Client: The target is a DUF3846 domain-containing protein from Eubacteriales: MMKNENTIKVLKIEPGKMPYEKEMVNDLEGIQAEVEGMFECVYLDNNCIAVVNEEGKLNGMELNRRIGNDIIAGPFFICGDSDDGEFISLTDEQMEVFASEFKDAPVFSGDEPEAQPRMIVTSFNY

The starting nanobody is: QVQLVESGGGLVQAGGSLRLSCAASGSILSVNQVGWYRQAPGKQRELVAAITRGGSTLYADSVKGRFTLSRDNAKNTVYLQMNSLKPEDTAVYYCNVKDGGSYWGQGTQVTVSS

Here is the predicted structure of the unmutated complex.
């Protein structure tokens, strides 16, 4: 399959920093570079996705932002979610909404219940 | 209780093919992010193929064009078709699903002889 200069416009959010607009390569290598490891999706309102490091807290990354009932560790980005489940560029309106929402870089003590890594679950039981 | 069962591993000569399966009870594989990971002895586990909740697939550069991930929602099964296998593909392959947490099978050994 021919590819891969497909880039998308995302909102990049790093610990302690203001969010910023960035173009990124939209493939697994690009995604993993942005979140600095293997990834997980957190689905947001407005057909958007926060793409985060799947083990950010386990890997000891710096606490970054709250999303819902969780605290995200490490760098992450927000992109659009197409009807076909592809990561797509944010519209200007979506960019503005999330840049405002994540403008604050909060200070975490590290003692928050949501800052603790989840237990790894092995599902193979006979 | 979620149980993931990988199967389809084995010994194959370089250039050969294998099809891995990951089966689960219920619909967990049809509505969540599913990934195939691999780990060779002494190496870190790496993600080689993933399918998003919405159905889009992503592949590591090292397997792109050779591996194909597919999902059969009627059978609650995810497949990894592995073609043109190389000795470097030798590893234990794990199926993983993201559903509030992270669920792993016990893995299936793939060995590619030269």
């Amino acid at each position: 399959m021919m590819k891969n200069e497909n880039t998308i416009k995302v909102l990049k959010i790093e610990p302690g920093k203001m969010p910023y607009e960035k173009e990124m390569v939209n493939d697994l290598e690009g995604i993993q570079a942005e979140v600095e490891g293997m990834f997980e999706c957190v689905y947001l309102d407005n057909n958007c996705i926060a793409v985060v490091n799947e083990e950010g807290k386990l890997n000891g990354m710096e606490l970054n932002r709250r999303i819902g009932n969780d605290i995200i560790a490490g760098p992450f980005f927000i992109c659009g979610d197409s009807d076909d489940g592809e990561f797509i560029s944010l519209t200007d309106e979506q960019m503005e909404v999330f840049a405002s929402e994540f403008k604050d870089a909060p200070v975490f003590s590290g003692d928050e219940p949501e800052a603790q890594p989840r237990m790894i679950v092995t599902s193979f039981n006979y | 209780q979620v149980q993931l069962v990988e199967s389809g591993g084995g010994l194959v000569q370089a250039g050969g093919s294998l099809r891995l399966s990951c089966a689960a009870s219920g619909s967990i594989l049809s509505v969540n992010q599913v990934g195939w990971y691999r780990q060779a002895p002494g190496k870190q586990r790496e993600l080689v193929a993933a399918i998003t909740r919405g159905g889009s697939t992503l592949y590591a550069d090292s397997v792109k064009g050779r591996f194909t991930l597919s999902r059969d929602n009627a059978k609650n099964t995810v497949y990894l078709q592995m073609n043109s296998l190389k000795p470097e593909d030798t590893a234990v392959y794990y199926c993983n699903v993201k559903d509030g947490g992270s669920y792993w099978g016990q893995g299936t050994q793939v060995t590619v002889s030269s």

Consultant: All the structures and binding effects we discuss are computed, not measured.

Client: Numbering sequentially along each chain, how would you classify the nanobody substitution Gln33 to His, in CDR1: enhancing, neutral or detrimental?

Consultant: Strongly detrimental, by prediction. Gln33 hydrogen-bonds to the target's backbone at Phe39 and Cys41, on a strand. With histidine, no reliable binding pose emerges. A ring probably cannot reproduce the reach and geometry of glutamine's flexible amide.

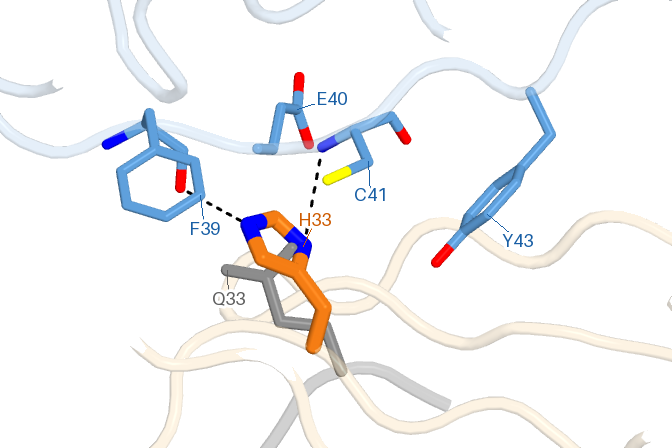
Gln33 to His, with the old side chain gray, the new one orange, and target residues Phe39, Glu40, Cys41 and Tyr43 blue. Only one of the repeated predictions is pictured each time, with dashes for its possible hydrogen bonds; the discussion ignores those that don't recur across predictions.

Client: What do Thr52 to Ser in CDR2 and Ser102 to Gly in CDR3 together do to the interaction?

Consultant: They are predicted to loosen it greatly. Thr52 rests against the target's Phe87 and hydrogen-bonds to its Gly85 backbone, while Ser102 has no consistent partner. The variant has no dependable pose. Losing threonine's methyl or making CDR3 more flexible could each be responsible.

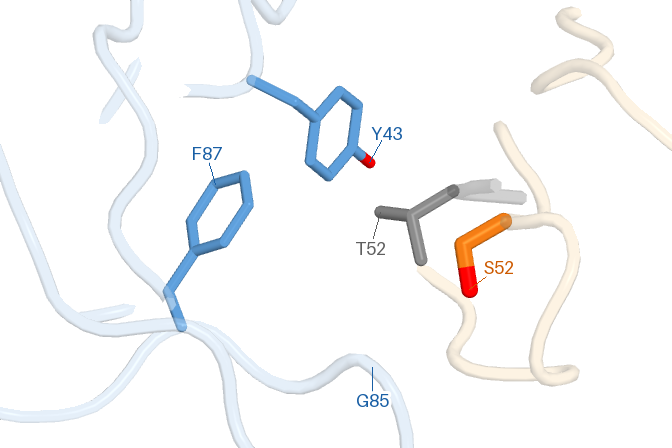
Thr52 to Ser, overlaid on the baseline pose, near target Tyr43, Gly85 and Phe87.

Client: Is Lys98 to Asn, in CDR3, likely to strengthen binding?

Consultant: No, it probably weakens it severely. Lys98 lies against the target's Glu40 and Glu54, forming a salt bridge with the latter. Asparagine is shorter and uncharged, which may explain why the variant finds no convincing pose.

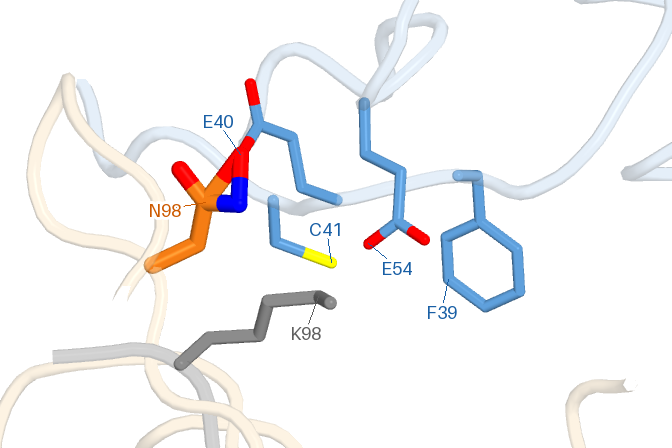
Lys98 to Asn, near target Phe39, Glu40, Cys41 and Glu54.

Client: Is binding gained or reduced with Gln33 to Arg?

Consultant: Much reduced, the model predicts, and the pose becomes uncertain. Glutamine's amide can both donate and accept hydrogen bonds at the target's backbone, whereas arginine's bulkier tip only donates. Together with histidine, this suggests a site needing a precise fit.

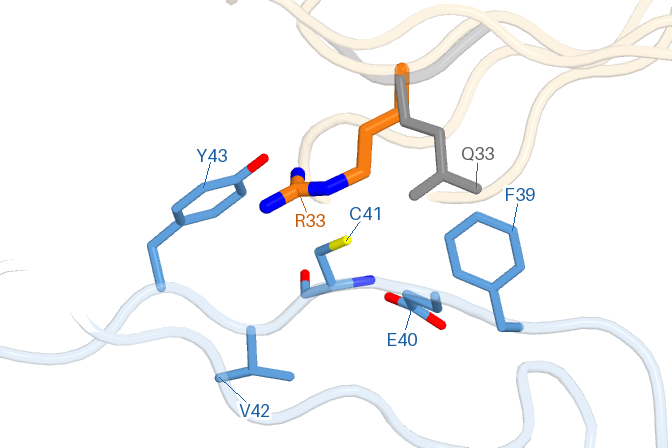
Gln33 to Arg, overlaid on the baseline pose, beside target Phe39 through Tyr43.

Client: How would you classify Gly54 to Glu in CDR2 combined with Gly100 to Leu in CDR3?

Consultant: As very detrimental to predicted affinity. Gly54 only grazes the target's Tyr43, Asp84 and Gly85, and Gly100's backbone hydrogen-bonds to the target's Arg118. No trustworthy pose remains. Glutamate might be repelled by nearby acids, or leucine might distort its loop; this variant cannot separate the two.

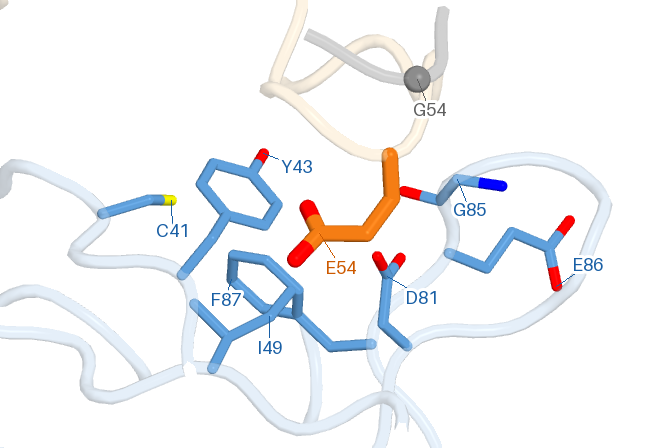
Gly54 to Glu, overlaid on the baseline pose, near target Tyr43, Asp81, Gly85 and Glu86.

Client: Say what Arg53 to Ser in CDR2, with Gly100 to Asp, does to the interaction.

Consultant: It loosens it, in the prediction. Ser53 keeps arginine's contact with the target's Tyr43 and adds a hydrogen bond. However, Asp100 loses glycine's bond to the target's Arg118, and the nanobody's Thr52 loses its bond to the target's Gly85. Neither substitution can be singled out.

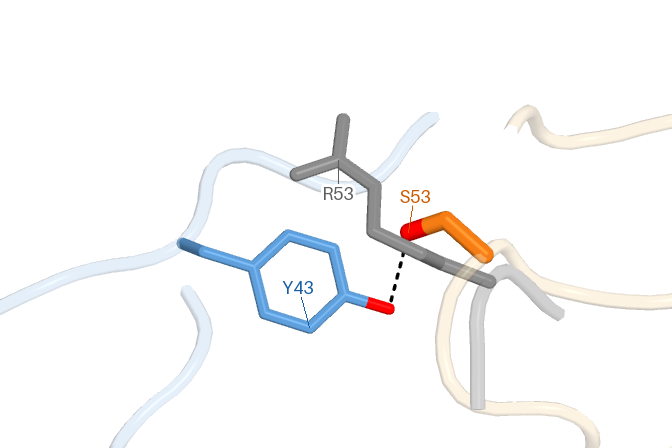
Arg53 to Ser, beside target Tyr43.

Client: Is Lys98 to Arg likely to strengthen binding?

Consultant: No, binding is expected to fall sharply. Arginine preserves the charge that pairs with the target's Glu54, yet the complex has no well-defined pose. Its broad, flat tip may fit less easily between the target's Glu40 and Glu54.

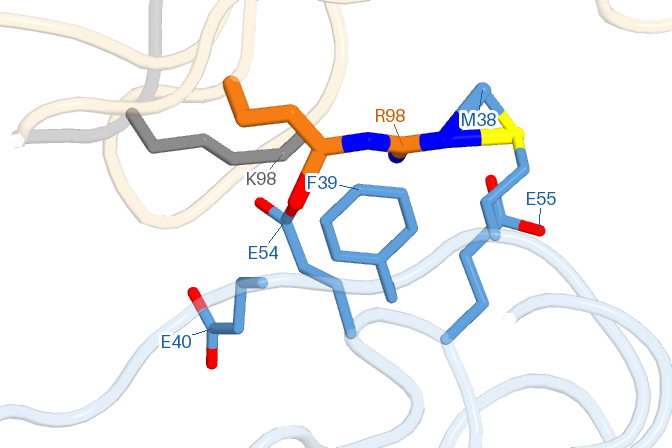
Lys98 to Arg, near target Met38, Phe39, Glu40, Glu54 and Glu55.

Client: Does Leu58 to Arg, in CDR2, gain or reduce binding?

Consultant: It greatly reduces predicted binding. Leu58 nestles against the target's Asp27, Ile31 and Phe39, and with arginine the model cannot place the nanobody reliably. Despite the aspartate, this patch is largely hydrophobic, so burying a charge there is probably costly.

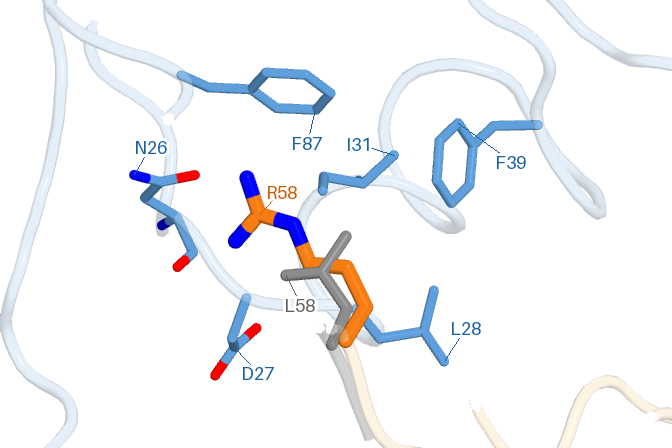
Leu58 to Arg, overlaid on the baseline pose, near target Asp27, Leu28, Ile31 and Phe39.

Client: Is Gly100 to Tyr enhancing, neutral or detrimental?

Consultant: Highly detrimental, as modelled, with no credible pose. Gly100 reaches the target's Arg118 through its backbone, and glycine permits backbone angles that other residues resist. CDR3 may need that freedom, which would also fit the leucine and aspartate variants.

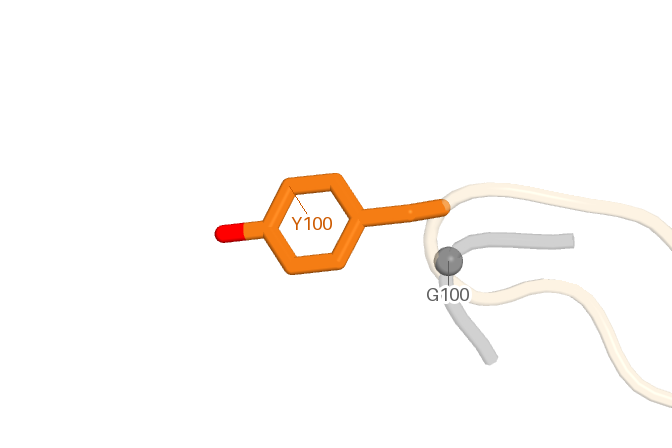
Gly100 to Tyr, with no target residue close enough to draw.

Client: What does Ser102 to Arg do to the interaction?

Consultant: It loosens it considerably in the model. Where serine has no lasting contact, arginine forms a salt bridge with the target's Glu54. Meanwhile the nanobody's Gly100 loses its bond to the target's Arg118, so the new pairing may disturb CDR3.

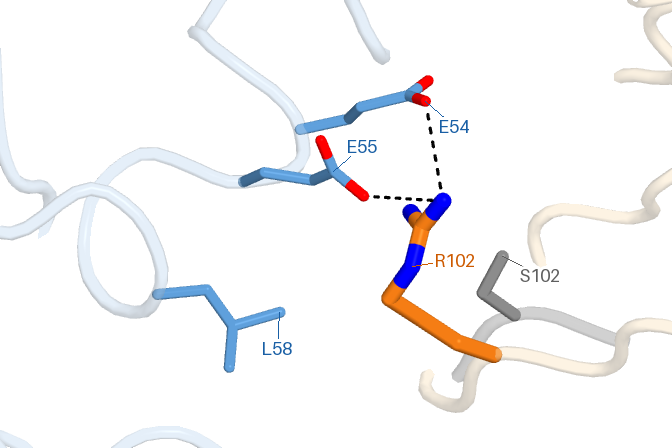
Ser102 to Arg, near target Glu54, Glu55 and Leu58.

Client: Are Ser56 to Tyr, in CDR2, and Lys98 to Arg together likely to strengthen binding?

Consultant: Yes, they are predicted to, and this variant becomes the baseline. Ser56 touches only the target's Glu86; tyrosine spans its Asn26, Glu86 and Phe87 and hydrogen-bonds to Asn26. Arg98 keeps lysine's contacts. The nanobody's Thr52 trades its bond to the target's Gly85 for packing against Phe39 and Cys41. Since Arg98 alone fares badly, tyrosine probably supplies the gain.

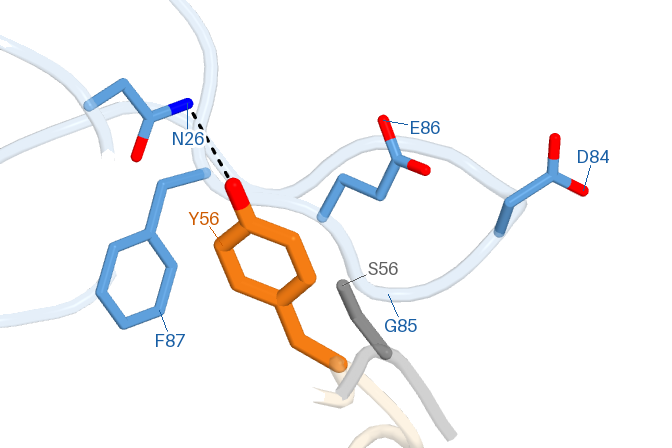
Ser56 to Tyr, near target Asn26, Gly85, Glu86 and Phe87.

Client: From that baseline, is binding gained or reduced with Tyr56 to Asn?

Consultant: Heavily reduced, by prediction, with no clear pose. Asparagine can form hydrogen bonds, but probably lacks the length and flat surface to link the target's Asn26 with Glu86 and Phe87.

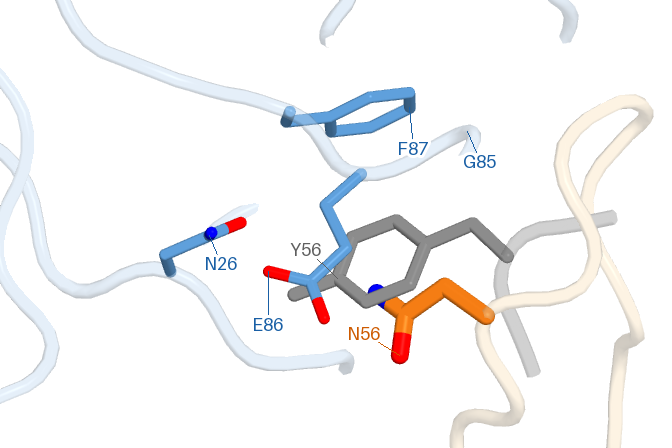
Tyr56 to Asn, near target Asn26, Gly85, Glu86 and Phe87.

Client: How would you classify Tyr56 to His?

Consultant: As strongly detrimental to computed affinity. Histidine lies against the target's Gly85, Glu86 and Phe87 but loses Asn26 entirely. New framework contacts, including the nanobody's Val5 against the target's Tyr126, do not compensate. A ring alone seems insufficient without tyrosine's reach and hydroxyl.

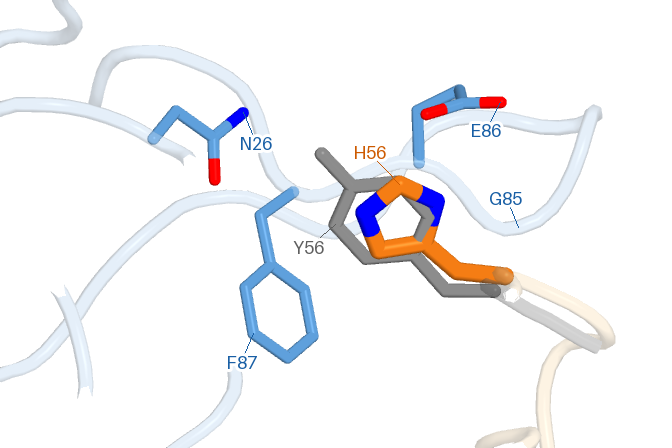
Tyr56 to His, near target Asn26, Gly85, Glu86 and Phe87.

Client: Say what Ser102 to Arg does on this baseline.

Consultant: It is expected to loosen the interaction. Serine just brushes the target's Ile120, while arginine makes salt bridges with its Glu54 and Glu55. The contacts don't explain the loss, though competition with the nanobody's Arg98 for Glu54 is possible.

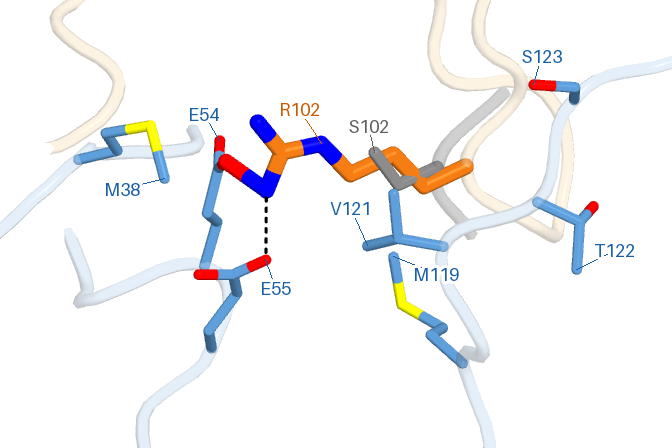
Ser102 to Arg, near target Glu54, Glu55 and Val121.

Client: Is changing Arg98 back to Lys likely to strengthen binding?

Consultant: Yes, likely, and the prediction makes this the baseline. Both residues touch the target's Glu40 and form a salt bridge with its Glu54. With lysine, the nanobody's Leu47 and Ala50 regain the target's Met38 and Phe39 respectively, though Leu58 loses the target's Leu28. The slimmer side chain may seat the nanobody better. Tyr56 is now the only difference from the start, so it earns the credit for the gain over that design.

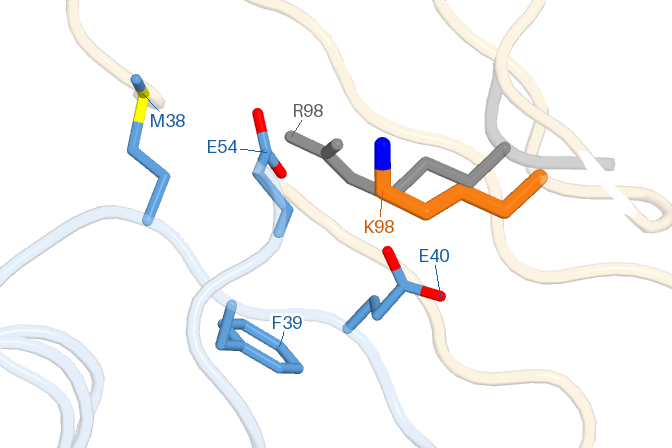
Arg98 to Lys, near target Met38, Phe39, Glu40 and Glu54.

Client: Is binding gained or reduced with Gly54 to Trp?

Consultant: Reduced, according to the model. Here Gly54's backbone hydrogen-bonds to the target's Tyr43, and tryptophan replaces that bond with packing against the same residue. This stretch of CDR2 may favor a small, flexible residue over added surface.

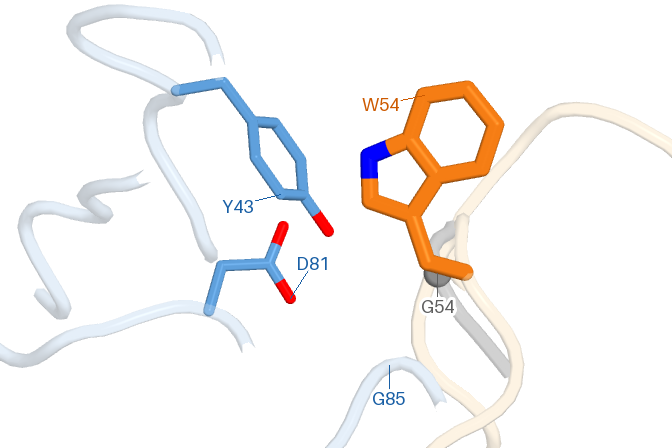
Gly54 to Trp, near target Tyr43, Asp81 and Gly85.

Client: Classify Thr57 to Ile, in CDR2: enhancing, neutral or detrimental?

Consultant: Enhancing, by prediction, so it joins the baseline. Neither residue contacts the target consistently, so the effect is presumably indirect, perhaps through loop shape. The nanobody's Asn32, Gln33 and Tyr56 gain packing against the target's Tyr43, Phe39 and Gly85 respectively. Its Thr52 loses the target's Phe39, and its Gly54 loses the Tyr43 bond, which therefore appears dispensable.

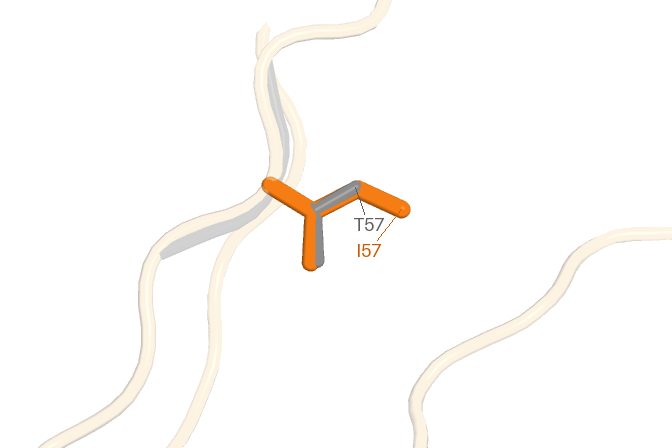
Thr57 to Ile, with no target residue near enough to show.

Client: What does Arg53 to Tyr do to the interaction?

Consultant: The model has it loosening. Both side chains lie against the target's Tyr43, but the backbone hydrogen bond from position 53 disappears. The nanobody's Asn32 also loses Tyr43, and its Gln33 and Ala50 stop packing against the target's Phe39. New backbone bonds from the nanobody's Gly54 and Ser102 apparently cannot offset this shift.

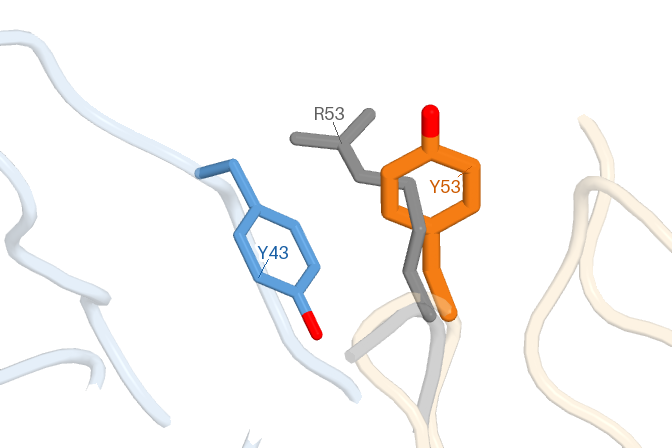
Arg53 to Tyr, beside target Tyr43.

Client: With Ile57 in place, is Ser102 to Arg likely to strengthen binding?

Consultant: No, it is probably neutral, and the baseline stays. Serine only skims the target's Val121, while arginine forms a salt bridge with its Glu40 and hydrogen-bonds to its Glu54 backbone. Such pairings improve none of the baselines, perhaps because desolvating and immobilizing arginine cancels their benefit.

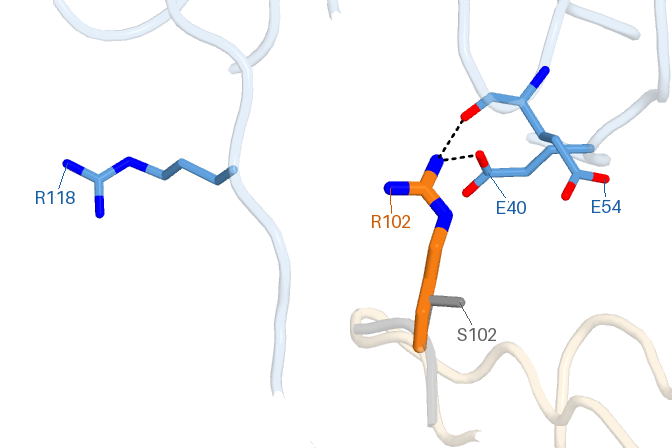
Ser102 to Arg, near target Glu40, Glu54 and Arg118.

Client: Which design is best overall?

Consultant: The one carrying Ser56 to Tyr and Thr57 to Ile. It has a confidently modelled interface and is predicted to bind far better than the start: QVQLVESGGGLVQAGGSLRLSCAASGSILSVNQVGWYRQAPGKQRELVAAITRGGYILYADSVKGRFTLSRDNAKNTVYLQMNSLKPEDTAVYYCNVKDGGSYWGQGTQVTVSS

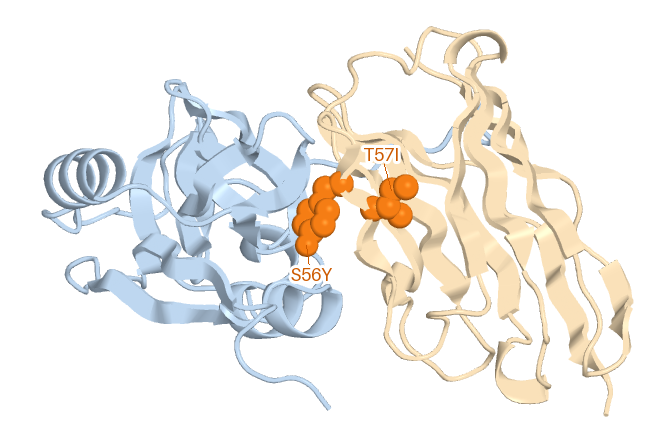
The final complex, with the target pale blue, the nanobody pale orange and the changed side chains as orange spheres.

Client: What does this target want from a binder?

Consultant: The predictions favor hydrophobic cover for the target's Phe39, supplied by the nanobody's Leu47, Ala50 and Leu58, with Gln33's amide bonding to the strand backbone. They favor lysine at nanobody position 98 for the target's Glu40 and Glu54, and framework Tyr37 also hydrogen-bonds to Glu54.

In CDR2, they favor a long aromatic with a hydroxyl at 56, linking the target's Asn26 to Gly85, Glu86 and Phe87, and isoleucine at 57 as indirect support. The nanobody's Thr52 meets the target's Phe87, and its Arg53 meets Tyr43. The backbones of its Gly100 and Trp104 hold the target's Arg118 and Ser123.

They disfavor replacing Gln33 or Lys98, shortening Tyr56, putting a charge at 58, and placing bulky rings at 53, 54 or 100. Although the target's surface is acidic, adding arginine at 33, 58 or 102 brings no predicted gain, so fit appears to matter more than extra positive charge.